The target is acyl carrier protein from Cystobacterineae: MNRDALKKTVLDALSTVAPELAPSTLRPDEPLREQLDIDSFDFLQCIVEVDRVLGVSIPEEDYGRLATLDGFVDYLARRLAAPGTQSSLPTQESGR

The starting binder is a nanobody, numbered sequentially along its chain: QVQLQESGGGLVQAGGSLRLSCAASGSISSGDLMGWYRQAPGKEREFVAAIVTPRIIDYADSVKGRFTISRDNAKNTVYLQMNSLKPEDTAVYYCAVRVRGGGLVTYWGQGTQVTVSS

Modelled complex:
Amino acid sequence: MNRDALKKTVLDALSTVAPELAPSTLRPDEPLREQLDIDSFDFLQCIVEVDRVLGVSIPEEDYGRLATLDGFVDYLARRLAAPGTQSSLPTQESGR
Amino acid sequence: QVQLQESGGGLVQAGGSLRLSCAASGSISSGDLMGWYRQAPGKEREFVAAIVTPRIIDYADSVKGRFTISRDNAKNTVYLQMNSLKPEDTAVYYCAVRVRGGGLVTYWGQGTQVTVSS
């Protein structure tokens, strides 16, 4: 999966809860919640939207890896890069 | 269109427990986001807890370990079990729902008062 396409997907999901998002002003290595003033309800909405678009079900124990834009994109790239789903990530998707 | 009916609020002594319920009607599915916010007098409404599935749950730091959110999809009902209540938990508790794909639209209940006396 192209990293730019994953980044666009995450940014689109964030824009549903932060409509004044200016992607060029977002620092990709700093916490999203502080930059966008979003709460946990908003964050979970993004998780659900990413699952809808990419088919990646993100378990709660992995939420800490999604704190920054880079972290979110890197996580998704690793989840999607595992052919036959024998990923190095501890996920439930690997059994499909 | 979603309509929400909260129940279970009331007056309780510090250390006590309450269970809030919110029954949702209209176009609700198991993938929709359900949760609770609260607003104390003179304060902004704040997030309490949210659930999509038993594995997609989050809590405000101030309630972790004391509150448990759950959901019964057959009844389209979300619950908030509140244990070890403190006077600072006193607030109007609002049920909130966001329908998947509905953008920024949040459906709100009318609120239920929780008062914790010391």

Every structure here is a computed model, so read each effect on binding as a prediction, not a measurement.

## Mutant 1: Leu33Val/Gly35Phe

With Leu33Val/Gly35Phe, the binder is predicted to fall far short of the starting sequence. In CDR1, Leu33 originally packs against the target's Phe41, Leu44 and Gln45, while Gly35 just grazes Phe41. The mutant has no reliable bound model. A shortened contact or crowding around Phe41 could be responsible, but the two cannot be separated.

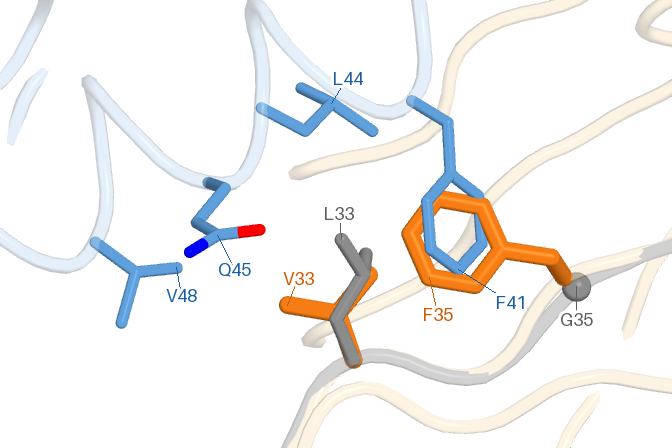
Leu33Val/Gly35Phe overlaid on the earlier pose, with old side chains gray, new ones orange, and target Phe41, Leu44, Gln45 and Val48 blue. Here and below, any dashes link polar atoms that lie close in one sampled model; the description keeps to bonds found in a majority of the models.

## Mutant 2: Asp58Gly

Swapping in Asp58Gly is expected to make a stronger binder. In CDR2, Asp58 forms a salt bridge with the target's Arg33, hydrogen-bonds to Ser40 and packs against Leu44. Glycine keeps only a faint Leu44 contact. Perhaps holding a charge against a greasy leucine costs more than those bonds repay. This becomes the parent sequence.

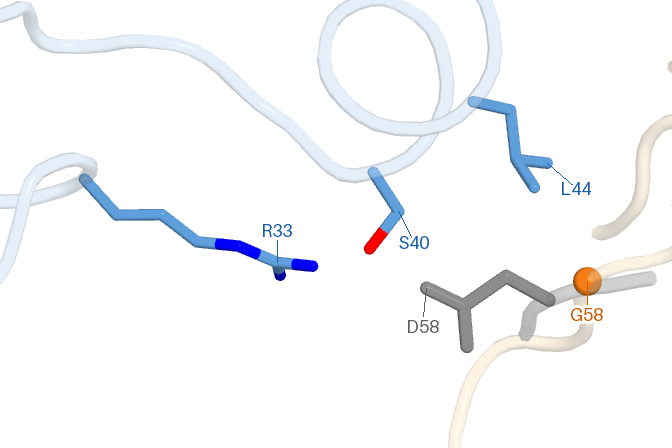
Asp58Gly with target Arg33, Ser40 and Leu44.

## Mutant 3: Arg55Ser/Gly101Val

For Arg55Ser/Gly101Val, predicted binding is higher. CDR2 position 55 brushes the target around Glu60 as either arginine or serine, and CDR3 position 101 has no steady contact before or after. Elsewhere, binder Phe47 gains packing on target Leu44, Ile57 a backbone hydrogen bond to target Tyr63, and Lys64 a salt bridge to target Glu60. The binder may be seating better, though neither replacement can take the credit alone. Both carry forward.

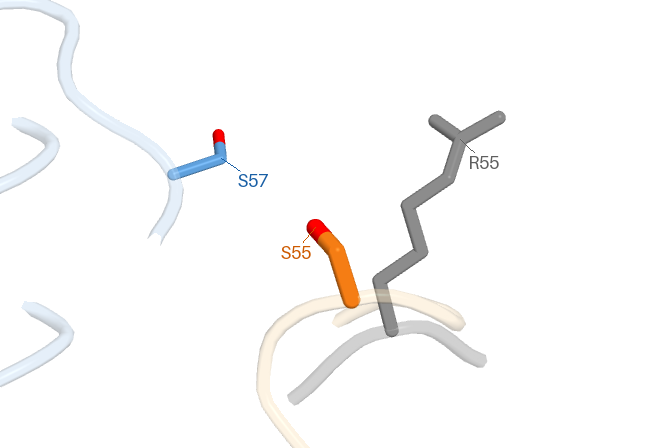
Arg55Ser with target Ser57.

## Mutant 4: Ile57Trp/Arg100Asp

If Ile57Trp/Arg100Asp is made, binding is likely to be much poorer. CDR2 position 57 keeps its backbone bond to the target's Tyr63. In CDR3, Arg100 pairs with target Glu49 despite lying near the positive Arg52, whereas aspartate finds no steady partner. The lost salt bridge is a plausible cause, although tryptophan's bulk may contribute.

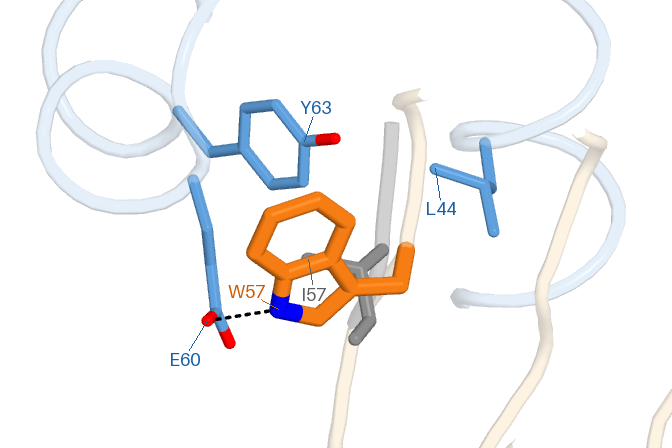
Ile57Trp with target Leu44, Glu60 and Tyr63.

## Mutant 5: Tyr59Leu/Arg98Tyr

Tyr59Leu/Arg98Tyr is modeled as far weaker than the parent sequence. CDR2 position 59 only skims the target's Glu60 either way. In CDR3, tyrosine preserves Arg98's packing on target Phe41 and Gln45, but trades its Asp42 salt bridge for a hydrogen bond. Binder Phe47 and Ile56 also lose packing. Removing a positive charge from this acidic surface may matter, though that change is not isolated.

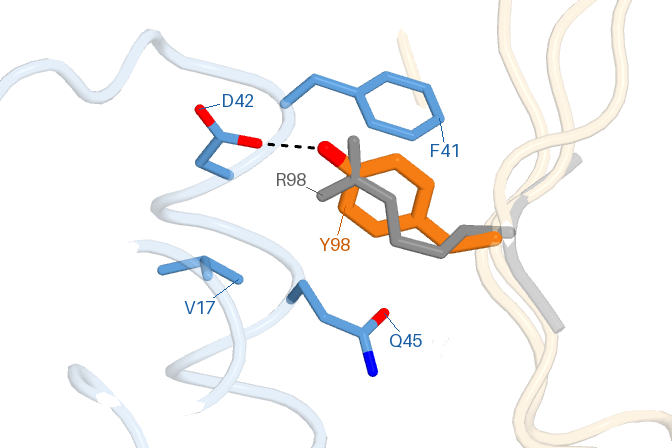
Arg98Tyr with target Val17, Phe41, Asp42 and Gln45.

## Mutant 6: Ala96Trp/Arg100Trp

Within CDR3, the Ala96Trp/Arg100Trp change is predicted to decrease affinity sharply. In the parent sequence, little Ala96 rests against the target's Phe41 and Arg100 pairs with its Glu49. The mutant cannot be placed with confidence. One tryptophan may crowd Phe41, while the other cannot supply a salt bridge.

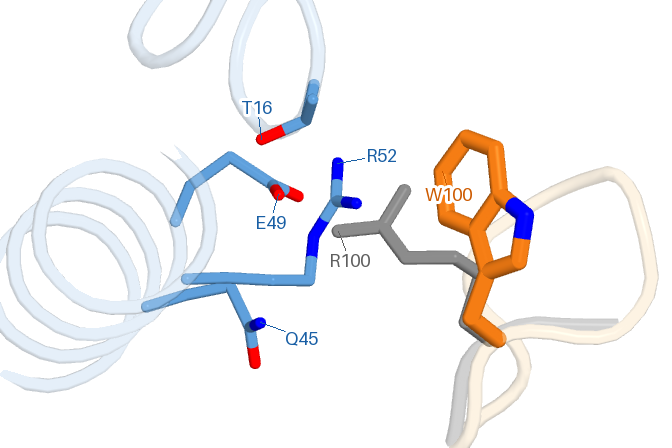
Arg100Trp with target Thr16, Gln45, Glu49 and Arg52.

## Mutant 7: Leu104Arg

Carrying Leu104Arg, the binder is computed to underperform the parent sequence badly. CDR3's Leu104 packs on the target's Thr16 and Gln45. Arginine instead bonds to the backbone of target Val17 and Asp37 and pairs with Asp42. Meanwhile, binder Tyr37 loses its hydrogen bond to target Asp39, and Phe47 and Ile56 lose packing. The new polar contacts seem to come at the expense of the wider fit.

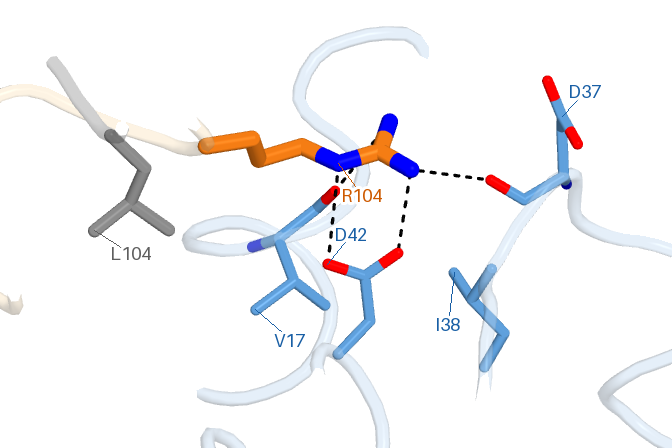
Leu104Arg, the old binder overlaid on the new pose, with target Val17, Asp37, Ile38 and Asp42.

## Mutant 8: Val52Ala

Swapping in Val52Ala should, by prediction, strengthen binding. Both side chains at this CDR2 position make only glancing contact with the target's Val48, so the contacts do not explain the gain. Dropping a branched side chain may let the loop settle more comfortably. Ala52 joins the parent sequence.

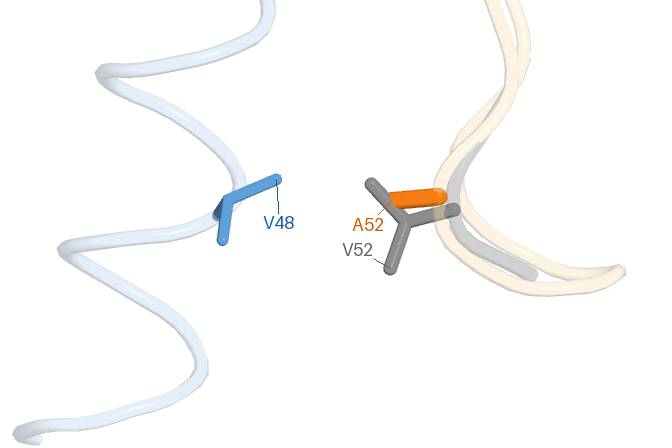
Val52Ala with target Val48.

## Mutant 9: Leu33Lys

For Leu33Lys, computed binding is much lower. Lysine still touches the target's Phe41, but abandons Leu44 and Gln45 for salt bridges with Asp39 and Asp42. The whole binder shifts, and its framework residues Tyr37 and Phe47 lose some of their packing. Leucine's hydrophobic contacts appear to hold the binder in place in a way the new charge pairs cannot.

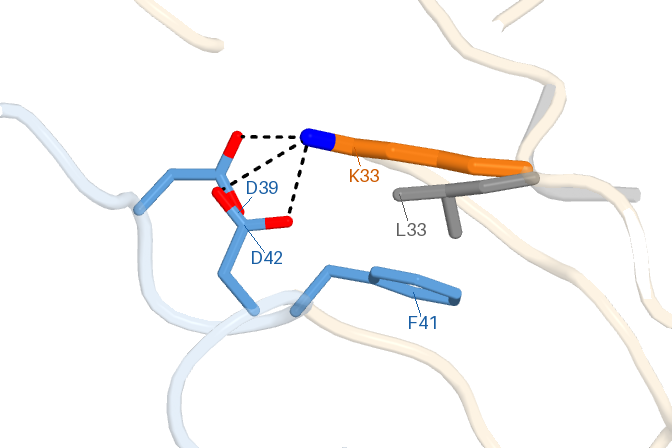
Leu33Lys, the old binder overlaid on the new pose, with target Asp39, Phe41 and Asp42.

## Mutant 10: Gly58Leu

If Gly58Leu is made, binding is likely to be comparable. Where glycine hardly reaches the target, leucine packs against its Ser40, Leu44, Glu60 and Tyr63. Target Leu44 also gains binder Ile56 as a partner but loses Phe47, so the extra packing may be largely a trade. The parent sequence keeps glycine.

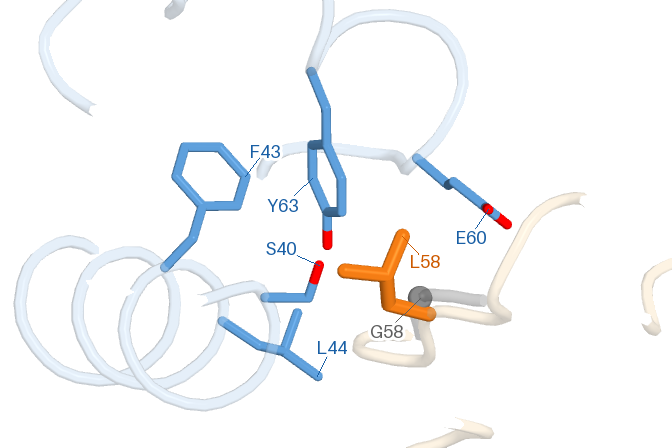
Gly58Leu with target Ser40, Phe43, Leu44, Glu60 and Tyr63.

## Mutant 11: Ala52Gly/Leu104Ser

Ala52Gly/Leu104Ser comes out weaker than the parent sequence in the prediction. Position 52 still grazes the target's Val48, while serine exchanges Leu104's packing on target Thr16 and Gln45 for a hydrogen bond to the Thr16 backbone. Lost packing could explain the drop, as could a floppier CDR2 with glycine.

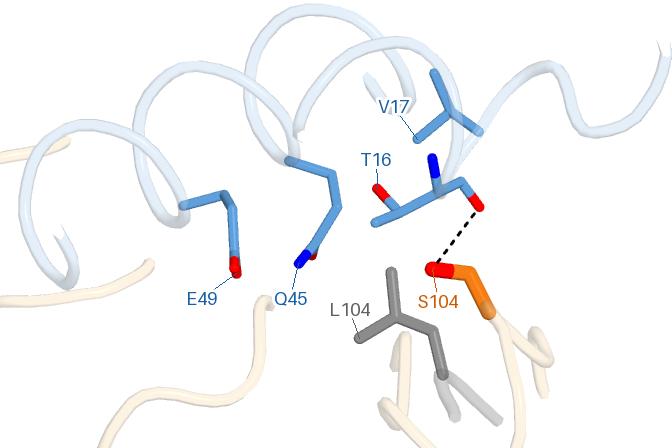
Leu104Ser with target Thr16, Val17, Gln45 and Glu49.

## Mutant 12: Ser55Val

The binder's Ser55Val change increases its predicted affinity. Serine only brushes the target loop running from Ser57 to Pro59, whereas valine packs against both of those residues. A compact nonpolar side chain is a natural partner for a proline ring, which probably explains the gain. Val55 is carried forward.

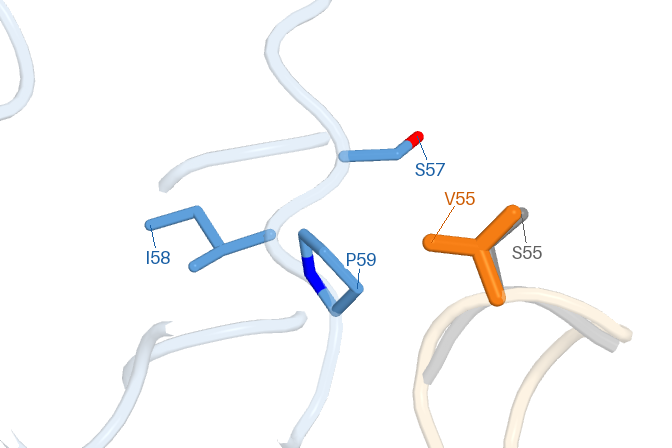
Ser55Val with target Ser57, Ile58 and Pro59.

## Mutant 13: Gly31Asp

With Gly31Asp, the binder is predicted to perform like the parent sequence. This CDR1 position scarcely meets the target's Val48 as either residue, and the added charge presumably points into solvent. Glycine stays.

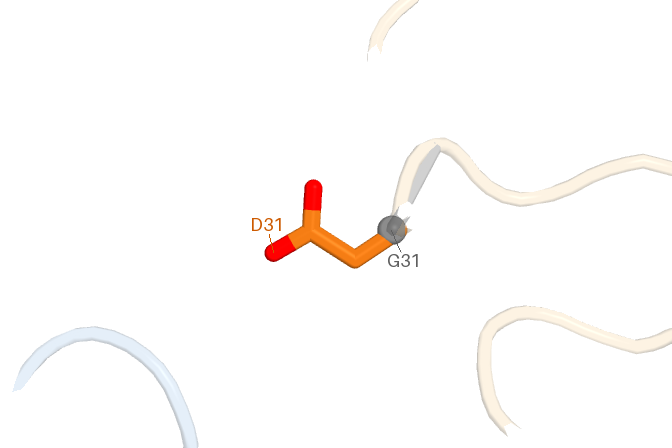
Gly31Asp, with no target residue near enough to draw.

## Mutant 14: Gly35Trp/Ala50Gly

Swapping in Gly35Trp/Ala50Gly is expected to leave a much weaker binder. Tryptophan now packs on the target's Phe41, but CDR2 position 50 gives up its own contact with that ring. Binder Tyr37 loses both Phe41 and its hydrogen bond to target Asp39. The large side chain may be displacing a better arrangement, though losing alanine could also hurt.

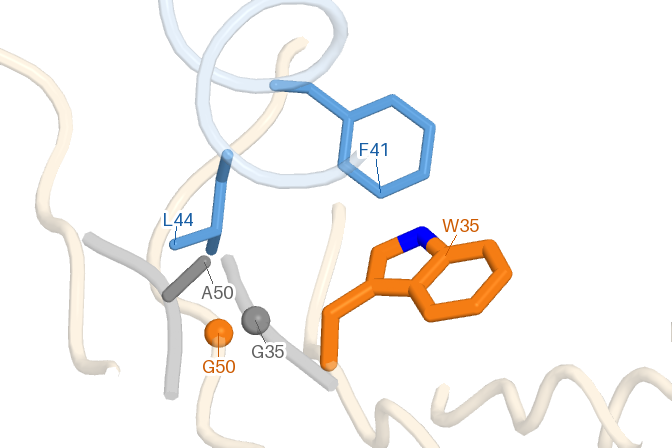
Gly35Trp/Ala50Gly with target Phe41 and Leu44.

## Mutant 15: Gly58Ala

For Gly58Ala, modeled binding holds steady. Alanine turns a faint contact with the target's Leu44 into packing, and Leu44 again swaps binder Phe47 for Ile56. With glycine, alanine and leucine all similar, the earlier gain here probably comes from removing aspartate rather than from making room. Gly58 remains.

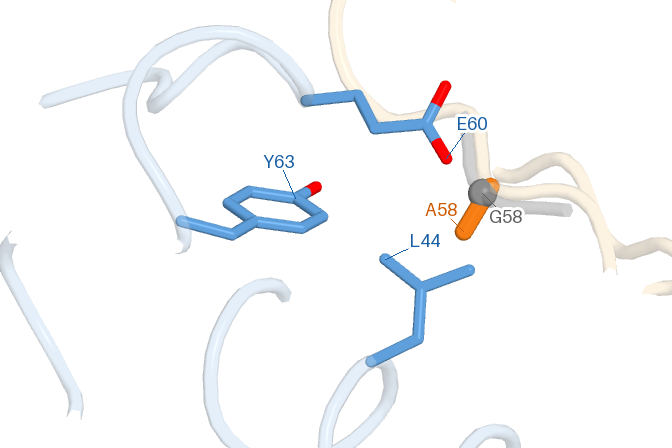
Gly58Ala with target Leu44, Glu60 and Tyr63.

## Mutant 16: Tyr59Ala

If Tyr59Ala is made, binding is likely to stay about the same. Tyr59's backbone hydrogen bond to the target's Glu60 fades to a light touch, so neither that bond nor the ring seems essential. This points toward Arg98Tyr as the larger problem in mutant 5, without proving it. The parent sequence is unchanged.

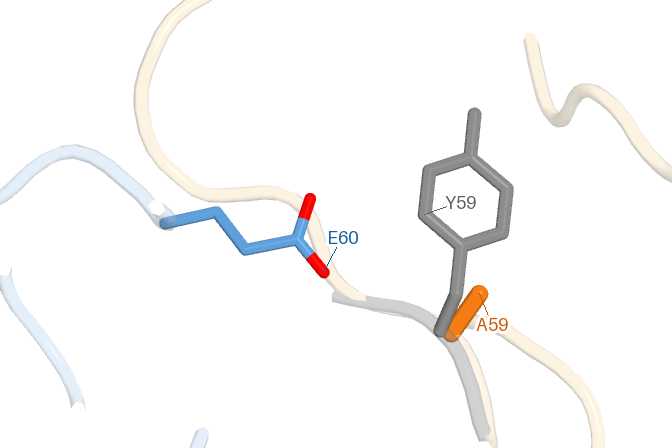
Tyr59Ala with target Glu60.

## Mutant 17: Ile57His

Ile57His and the parent sequence are roughly equivalent in predicted binding. Histidine keeps the hydrogen bond to the target's Tyr63, just as tryptophan does. Because that bond uses the binder's backbone, the side chain probably has some freedom. Isoleucine is retained.

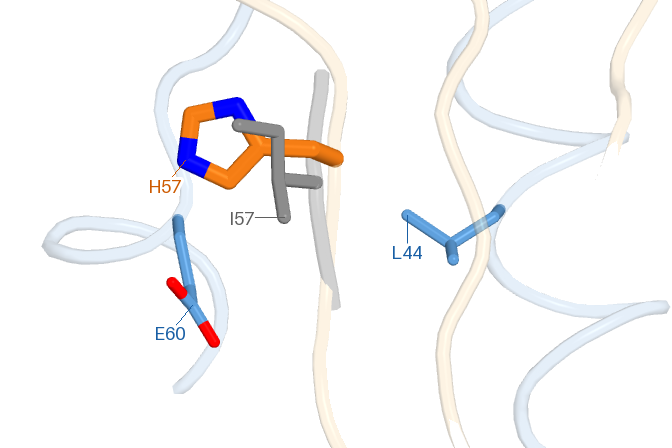
Ile57His with target Leu44 and Glu60.

## Mutant 18: Val55Arg/Gly58Glu

Within CDR2, the Val55Arg/Gly58Glu change greatly decreases predicted affinity. Arginine exchanges valine's packing on the target's Ser57 and Pro59 for a hydrogen bond to Ser57. Glutamate restores the salt bridge with target Arg33, but puts a charge back against Leu44, near the target's own Glu60. Both echo the starting sequence, and either could drive the loss.

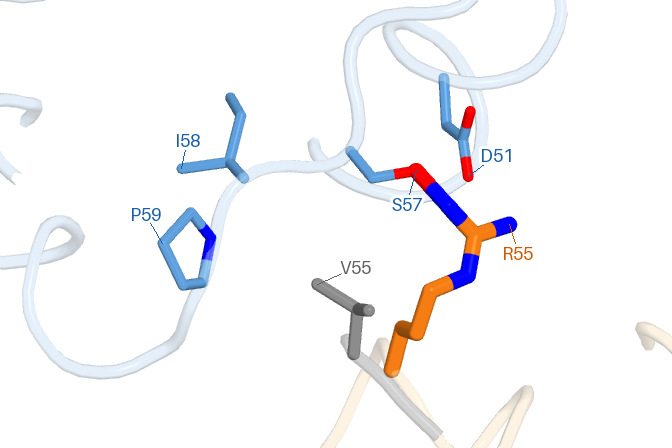
Val55Arg with target Asp51, Ser57, Ile58 and Pro59.

## Mutant 19: Ala52Thr

Given Ala52Thr, the binder is predicted to underperform the parent sequence. Threonine packs on the target's Val48, which alanine only grazes, yet the closer contact brings no benefit. Threonine and valine both branch next to the backbone and both trail alanine, suggesting that this shape fits poorly here.

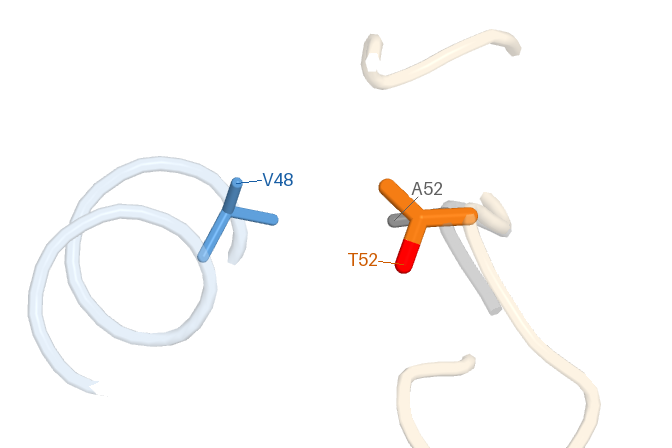
Ala52Thr with target Val48.

## What this target wants

The best design is mutant 12, which carries Val52Ala/Arg55Val/Asp58Gly/Gly101Val. It has a confidently modeled interface and is predicted to bind far better than the starting nanobody.

Its sequence is: QVQLQESGGGLVQAGGSLRLSCAASGSISSGDLMGWYRQAPGKEREFVAAIATPVIIGYADSVKGRFTISRDNAKNTVYLQMNSLKPEDTAVYYCAVRVRVGGLVTYWGQGTQVTVSS

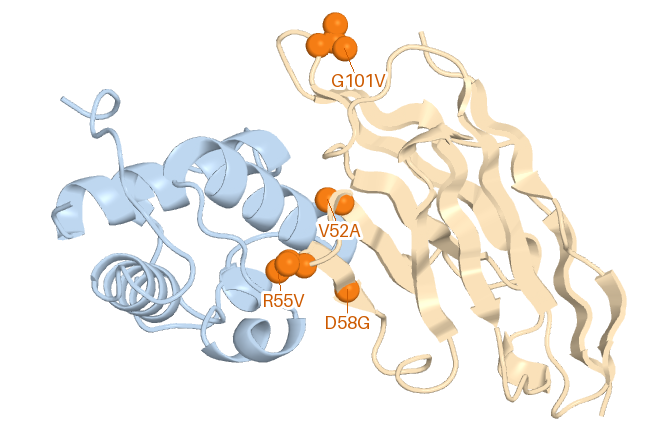
The final complex, with the target pale blue, the binder pale orange and side chains that differ from the start as orange spheres.

The predictions favor a close hydrophobic fit around the target's Phe41 and Leu44. Binder Leu33, Tyr37 and Phe47 supply the larger side chains, with Tyr37 also bonding to target Asp39. Positions 35, 50 and 96 seem best left small, since every mutant putting an aromatic ring at 35 or 96 fares far worse, albeit always alongside another replacement.

In CDR3, the models favor keeping Arg98 and Arg100 opposite the target's Asp42 and Glu49, and Leu104 against its Thr16 and Gln45. In CDR2, they favor alanine at 52, compact nonpolar valine at 55, and an uncharged residue at 58. Binder Ile56 packs on target Ile47, Val48 and Asp51, the backbone at 57 bonds to target Tyr63, and framework Lys64 pairs with target Glu60. Binder positions 31, 57 and 59 tolerate the single replacements tried.

The predictions argue against branched side chains at 52, acids at 58, and trading the leucines at 33 or 104 for positive charges. Even on this acidic target, a new salt bridge is not expected to help if it disturbs the surrounding packing.